Residue replacements in a minibinder for a bacterial sugar kinase

The target was bacterial D-glycero-beta-D-manno-heptose-7-phosphate kinase.

Target sequence: MRLSSKSYFGLGFKNINCIENLLELLSANGFLVQVILRGNDKNMNSCPIERPKIHPDLELMAQKKLLVIGDLVLDQYIWGDVNRISPEAPVPVVEVQKETFRLGGAANVACNIASLSGQVEVVGLVGADENGEKLISLLQEQSVTTSAVRVDNNRPTSTKTRIIAGNQQIVRIDKESTQYSVQPLHSQLLSVILEKVDTVDAVIFADYDKGVVNSELIRAVTSKTKLNRIPVTVDPKVENFWSYEGVTSITPNQKEASIAVGIRILDQKTLLKVGQKILERLDLAHLLITRGEHGMSLFEKTSEGQLKVQHIETKAQDVFDVTGAGDTVIAVFTMALSAGLTPFQAAQMANMAGGIVVTEVGCVAVDRKKLNRFWEQ

Starting binder sequence: MSEREFDFAVYVLLNIVRRFARRYEEIRGDPEAVERLKERLQRFLERKAERFGVTLEELLEGLFEMVRS

This is the structural model for those sequences.
Amino acid sequence: MRLSSKSYFGLGFKNINCIENLLELLSANGFLVQVILRGNDKNMNSCPIERPKIHPDLELMAQKKLLVIGDLVLDQYIWGDVNRISPEAPVPVVEVQKETFRLGGAANVACNIASLSGQVEVVGLVGADENGEKLISLLQEQSVTTSAVRVDNNRPTSTKTRIIAGNQQIVRIDKESTQYSVQPLHSQLLSVILEKVDTVDAVIFADYDKGVVNSELIRAVTSKTKLNRIPVTVDPKVENFWSYEGVTSITPNQKEASIAVGIRILDQKTLLKVGQKILERLDLAHLLITRGEHGMSLFEKTSEGQLKVQHIETKAQDVFDVTGAGDTVIAVFTMALSAGLTPFQAAQMANMAGGIVVTEVGCVAVDRKKLNRFWEQ
Amino acid sequence: MSEREFDFAVYVLLNIVRRFARRYEEIRGDPEAVERLKERLQRFLERKAERFGVTLEELLEGLFEMVRS
């Protein structure tokens, strides 16, 4: 029996007080919280009375170590006002009010794992520039291990800068390279990755077609992970879609899957055709196609070689087509697989987490004023 | 909603709420900003409670219990 804490509920307008209490508890890491959690540890190293409140599967997932290999992206937002036209050219002058950053690509996948208490290391490339230093700093703030991130003097850090004024995106500036790394960096990356594969419970490839993920790397890693029997998942890119042969699973969205196969998914029949073709051509253990408001479809082969498909529904009004949901999906899906959950259980958890994150992150297309207030925090 | 599903939902939500708590610490000297943050978090949790088929009170209780464990 637990000591009863003071009720945080039960009075209509007092929910705002419970909100503040929750924020205080989490932000201060107060002495009272430490005293309560510490308990009576001398006699309780094997205490049979107190059980974890987290379901055992969730606790096990949080103990897993994942390696995220892929394209690191820095998303930069410059918020401003337009009050005049340039005297130099017929273009607006943006008066900058605020600058914000988000991690993208493989960096965001890694941050999703860390935010769910998973252990994560990221491997990728940055340029010898301020954005590379910023990207690494932001990852470290999220408790992502960055010791395997390499500086490539032959490329800028992949950066997408969005200039926003008057609730509209004025311009997007992309600074990136799609070229593969050259020697000796290429061999150094491969060597470090293969060494780290022995020390992790799962591998994620986050492919954004920025020169890190290629078929040589995939083949080398999958040859080793099949021996270790650890999952390898890919957040795919259409440009490299058929390079992922032999991985455990990939998580394309419906549009990516349609484009890759050359069959537009319009109904159940075309969905099954596309899913079967991908599953067989890449020799996958399973395939997870994300379908936005229609949820997800998990494709597997039975022991008899027949196609098995399971659908997972999502409430339509809570789902928007926003960047970032896919990163949460692959992060949770892979964490669950690494913990020994079935592919269907992993997909169910990924779908729930993705739905939660989408409403937190992306009402972008629906209400730009809400997005501005969100980013100003 | 099953106990397992609820526990996972609370687990995911708690990591998002921790982001609000970090922001709260940064702005605690500005009462207007604090009130806006609290209202944003309350509306967010209300929407999630509705999605899960639970009351806001049940969701908040789950969050508090997860923090204390």

All structures and effects below were computed, and none was confirmed by experiment.

Round 1. The p.Thr55Glu variant was predicted to bind about as well as the parent sequence. Neither could be placed reliably on the target, so no contacts could be assigned to this binder loop position.

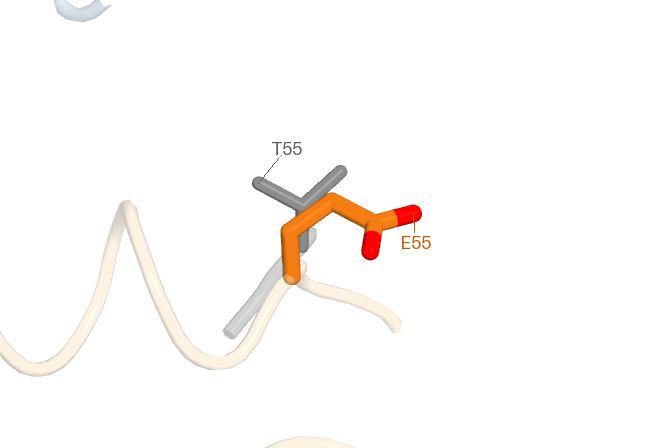
Close-up of p.Thr55Glu, with the old side chain gray and the new one orange; target residues, blue elsewhere, are too distant to be drawn. The close-ups each come from a single predicted structure, whose polar contacts are dashed; only those that persist from model to model count as bonds in the text.

Round 2. Swapping in p.Phe64Leu left predicted binding about the same. The helix 3 side chain became smaller but stayed hydrophobic, and the binder's placement remained uncertain.

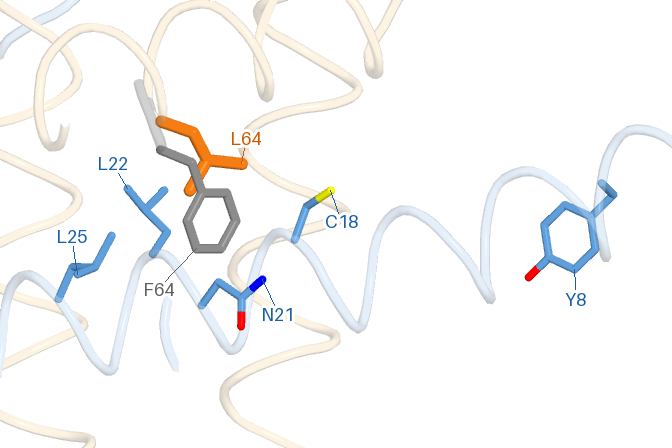
p.Phe64Leu with target Tyr8, Cys18, Asn21, Leu22 and Leu25.

Round 3. For p.Leu56Asp, the prediction was essentially unchanged affinity. A negative charge in helix 3 still left the binder without a dependable docking position.

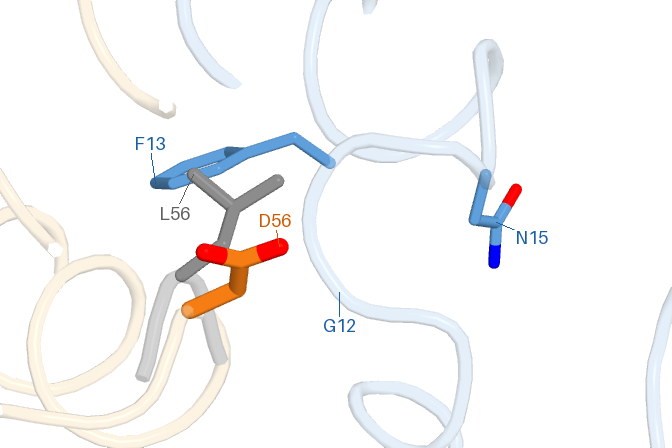
p.Leu56Asp with target Gly12, Phe13 and Asn15.

Round 4. With p.Arg19Trp + p.Lys38Glu + p.Phe64Lys + p.Glu65Ser, the design was predicted to be a poorer binder than the parent sequence. The replacements spanned all three helices, and no trustworthy contacts were available to explain the decline.

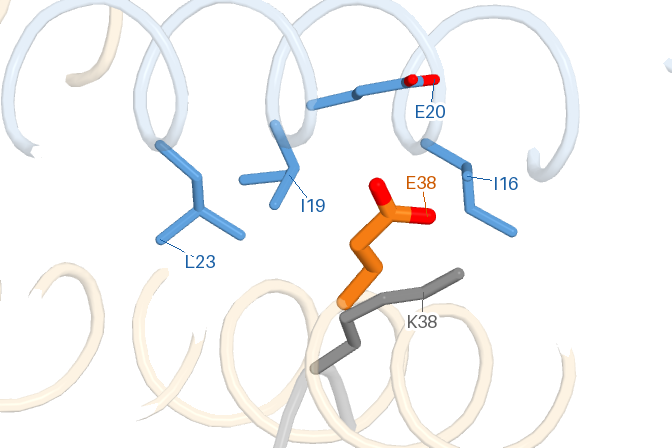
p.Lys38Glu with target Ile16, Ile19, Glu20 and Leu23.

Round 5. What p.Lys38Tyr produced was weaker predicted binding. Helix 2 traded a flexible, positive side chain for an aromatic one, but with the complex still ill-defined, the cause was unclear.

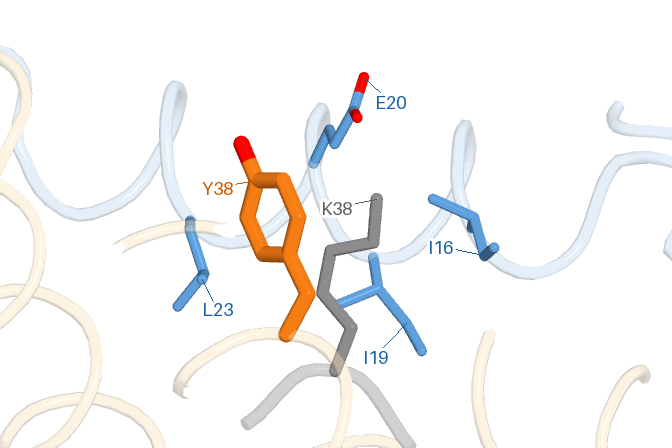
p.Lys38Tyr with target Ile16, Ile19, Glu20 and Leu23.

Round 6. The predicted change in binding for p.Lys48Ile was a large increase. The binder now docked convincingly, with Ile48 of helix 2 against target Ile356 and Thr359. A branched hydrocarbon probably suited this largely nonpolar patch better than a charged lysine, which is costly to bury. This variant became the parent sequence.

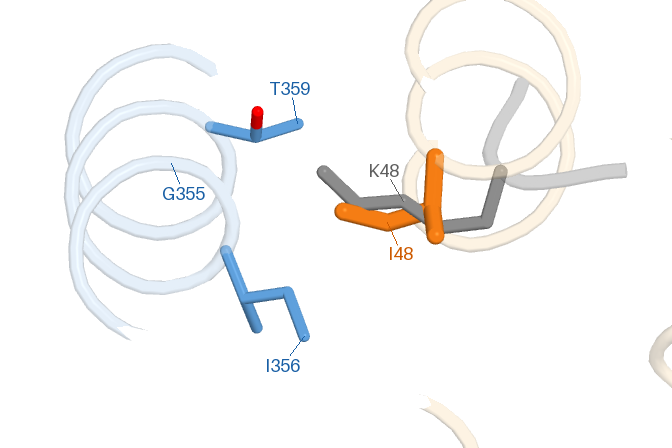
p.Lys48Ile with target Gly355, Ile356 and Thr359.

Round 7. The p.Arg28Met + p.Glu50Asp + p.Phe52His + p.Leu56Met variant was predicted to bind far less avidly than the parent sequence. Its placement became unreliable. Previously, binder Arg28 had formed a salt bridge with target Glu24, and binder Phe52 had covered target Met352 and Ile356. Binder Glu50 had grazed target Gln317, and binder Leu56 had met target Asn15. Removing the salt bridge and making position 52 more polar were plausible causes, though neither was tested alone.

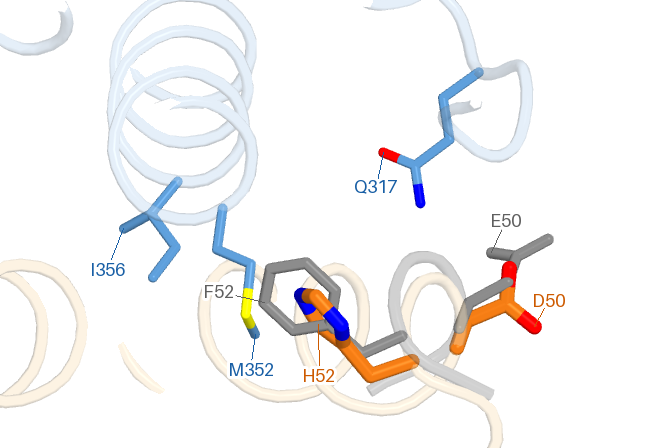
p.Phe52His and p.Glu50Asp, overlaid on the parent's pose, with target Gln317, Met352 and Ile356.

Round 8. Swapping in p.Gly53Pro made for a weaker predicted binder. The loop glycine had brushed target Lys315, whereas proline made no lasting contact. Binder Ala9 gained contact with target Met352, while binder Leu60 lost target Asn15. Proline's restricted backbone may have strained the turn after helix 2.

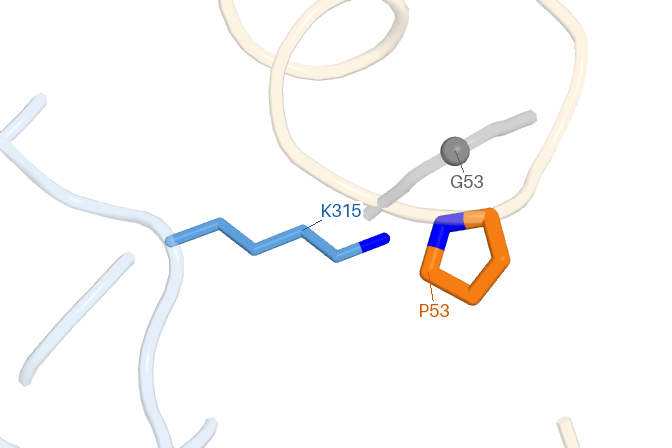
p.Gly53Pro with target Lys315.

Round 9. For p.Phe44Arg, the prediction was a large affinity loss. In helix 2, Phe44 had rested against target Thr359, Glu360 and Cys363, and with arginine the binder no longer docked reliably. Despite the nearby glutamate, the site appeared to favor a broad ring over a flexible positive chain.

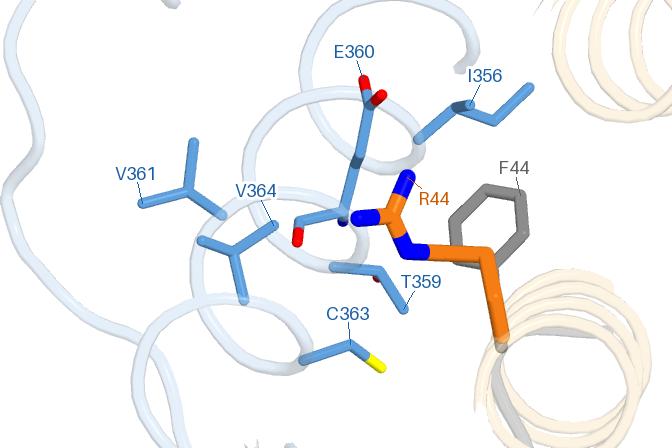
p.Phe44Arg, overlaid on the parent's pose, with target Ile356, Thr359, Glu360 and Cys363.

Round 10. With p.Asn15Gln + p.Thr55Glu + p.Leu56Tyr + p.Arg68Met, the design was predicted to be a better binder than the parent sequence. In helix 3, Met68 lay against target Leu25, where arginine had made no lasting contact. Binder Gln15 leaned on target Ser115, replacing asparagine's hydrogen bond to that residue's backbone. Binder position 56 went from contacting target Asn15 to skimming target Ile19, binder Leu60 also lost target Asn15, and position 55 stayed free. The added hydrophobic contact at 68 may have helped, but was not isolated. All four replacements were carried forward.

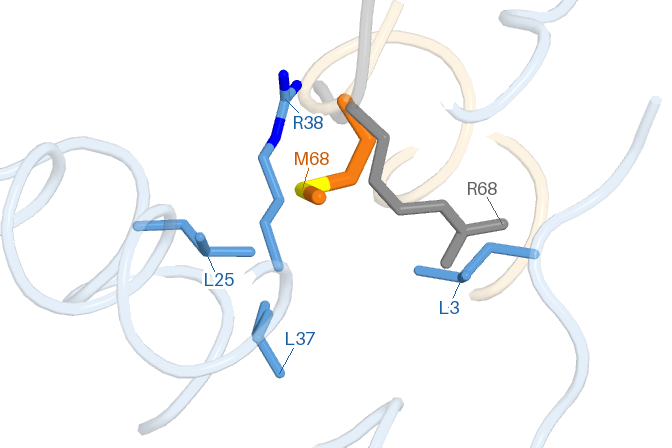
p.Arg68Met with target Leu3, Leu25, Leu37 and Arg38.

Round 11. What p.Gln15Ala + p.Leu45Lys + p.Arg47Met + p.Glu50Pro produced was much weaker predicted binding. No dependable complex remained. Binder Gln15 had lain against target Ser115, while the other three had made only glancing contacts with the target: Leu45 with Ile19, Arg47 with Gln317, Thr359 and Cys363, and Glu50 with Lys315. A proline within helix 2 could have disrupted the fold, although the four effects could not be separated.

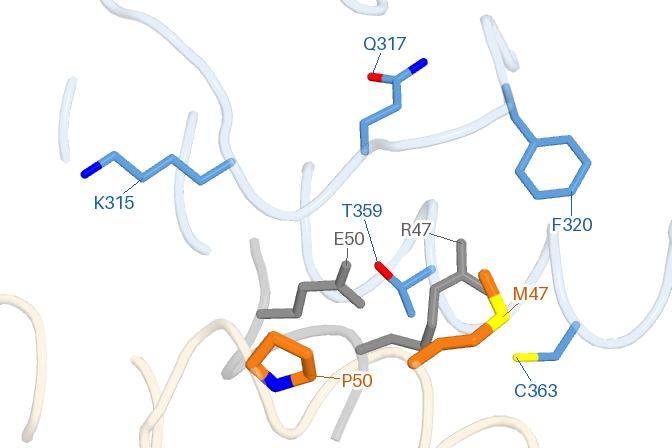
p.Arg47Met and p.Glu50Pro with target Lys315, Gln317, Thr359 and Cys363.

Round 12. The predicted change in binding for p.Phe8Tyr + p.Tyr24Asp + p.Arg36His + p.Ser69Ala was a large decrease. Docking again became uncertain. Binder Phe8 had occupied a hydrophobic pocket formed by target Leu58, Val332, Met349 and Ala353. Binder Tyr24 had contacted target Leu23 and hydrogen-bonded to target Glu20 and Glu24. Binder Ser69 had met target Pro52, and binder Arg36 had no regular partner. Either a hydroxyl in the pocket or an aspartate facing two glutamates might have been costly.

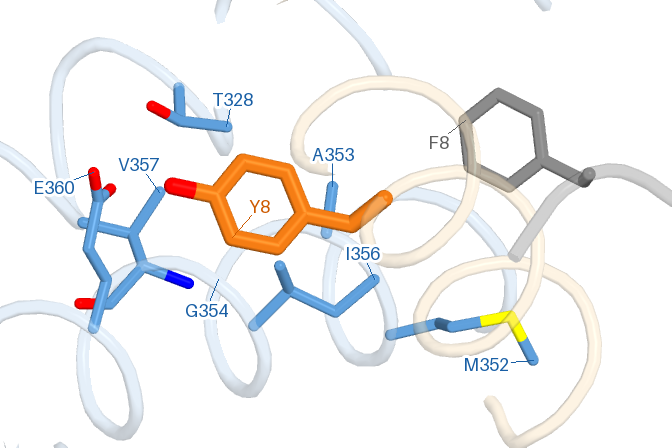
p.Phe8Tyr, overlaid on the parent's pose, with target Met352, Ala353, Ile356 and Val357.

Round 13. The p.Glu25Ile + p.Lys38Leu + p.Ile48Lys + p.Met68Arg variant was predicted to bind far less avidly than the parent sequence. The restored binder Lys48 formed salt bridges with target Asp318 and Asp321 and a hydrogen bond to the target Gly355 backbone, but lost target Thr359. Binder Leu38 kept target Ile19 and Glu20 and added Ile16, yet gave up lysine's salt bridge to Glu20. Binder Arg68 only brushed target Leu25, and binder position 25 shifted from target Ala28 to Ser27. Binder Arg19 also lost its salt bridge to target Glu360. Round 6 suggested that the reversal at 48 contributed; the new charge pairs did not rescue the combination.

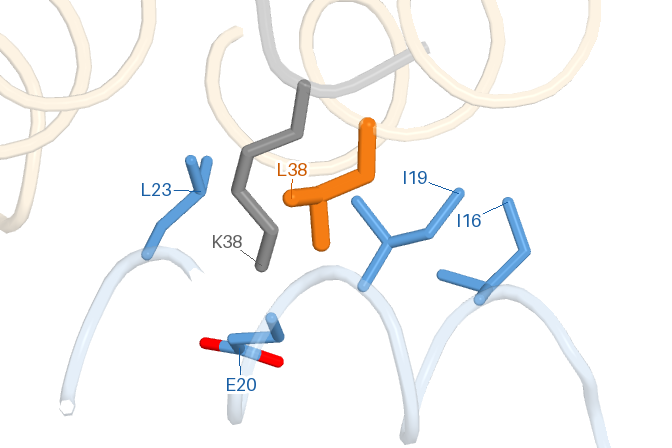
p.Lys38Leu with target Ile16, Ile19, Glu20 and Leu23.

Round 14. Swapping in p.Phe8His made for a much weaker predicted binder. This helix 1 replacement alone cost the binder its reliable placement. Histidine's smaller, polar ring probably matched target Leu58, Val332, Met349 and Ala353 poorly, consistent with the decline that accompanied tyrosine in round 12.

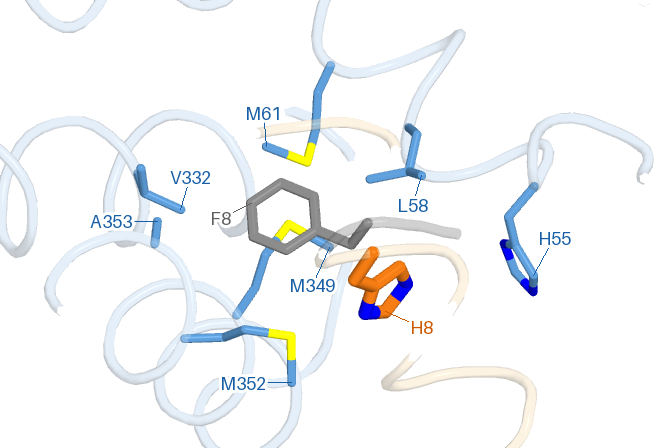
p.Phe8His with target Leu58, Val332, Met349 and Ala353.

Round 15. For p.Asp7Asn + p.Ala9Val + p.Phe44Tyr + p.Met68Tyr, the prediction was an affinity loss. Binder Val9 sat more firmly against target Met352 and Ile356 than alanine had. Binder Tyr44 kept phenylalanine's contacts and added a hydrogen bond to the target Ile356 backbone, and binder Tyr68 retained target Leu25. However, binder position 7 loosened against target His55, and binder Met1 lost target Met352. These mixed changes did not clearly explain the decline.

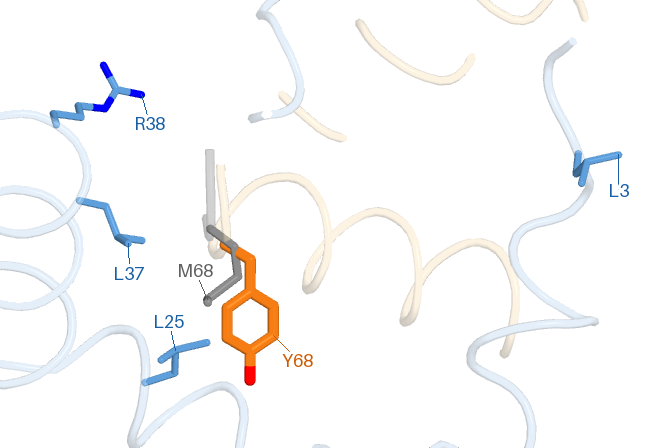
p.Met68Tyr with target Leu3, Leu25, Leu37 and Arg38.

Round 16. With p.Phe20Tyr + p.Glu61Arg + p.Val67Ala, the design was predicted to be a better binder than the parent sequence. In helix 1, Phe20 had only skimmed target Leu23, whereas Tyr20 hydrogen-bonded to target Glu360. In helix 3, Arg61 lost glutamate's faint contact with target Ser5, and Ala67 kept valine's contacts with target Leu25 and Leu26. Binder Arg40 gained target Val364 and binder Phe44 gained target Ile356, while binder Ile16 lost target Glu360 and binder Glu25 loosened against target Ala28. The hydroxyl's pairing with a carboxylate was a plausible contributor, though not tested separately. All three replacements were kept.

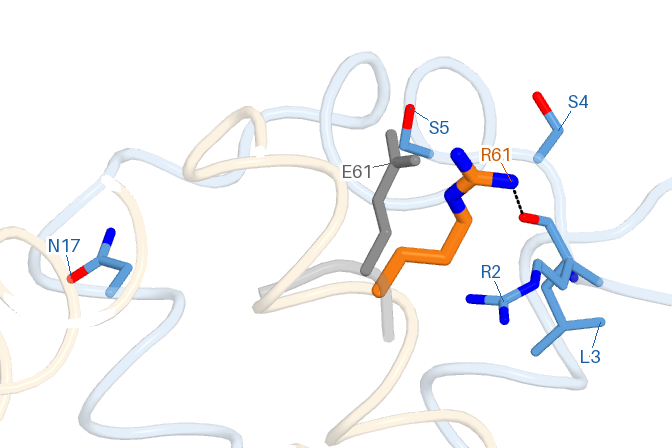
p.Glu61Arg with target Arg2, Leu3, Ser4, Ser5 and Asn17.

The best design combined the replacements from rounds 6, 10 and 16, had a confidently modelled interface, and was predicted to bind far better than the starting sequence.

Final binder sequence: MSEREFDFAVYVLLQIVRRYARRYEEIRGDPEAVERLKERLQRFLERIAERFGVEYEELLRGLFEMAMS

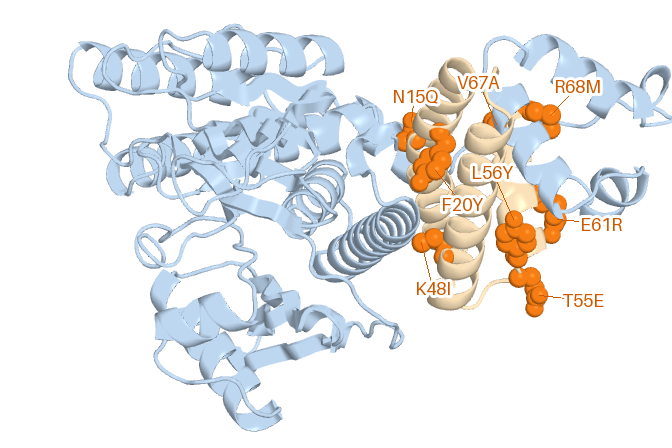
The whole final complex, with the target pale blue, the binder pale orange and the side chains that differ from the start as orange spheres.

For this target, the predictions favored hydrophobic anchors bordered by polar partners. The clearest evidence, from single replacements, supported binder Phe8 in the pocket around target Val332 and Met349, and binder Phe44 and Ile48 against target Ile356 and Thr359. Binder Phe52 extended that patch to target Met352, while binder Phe64, Ala67 and Met68 covered a second nonpolar surface around target Leu22, Leu25 and Leu26.

Less directly, the predictions favored hydrogen-bond donors and positive charges opposite the target's glutamates: binder Arg19 and Tyr20 at target Glu360, and binder Tyr24, Arg28 and Lys38 at target Glu20 and Glu24. They disfavored a polar ring at binder position 8, positive charge at 44 or 48, and proline at 53. Extra salt bridges or hydrogen bonds did not by themselves ensure tighter predicted binding.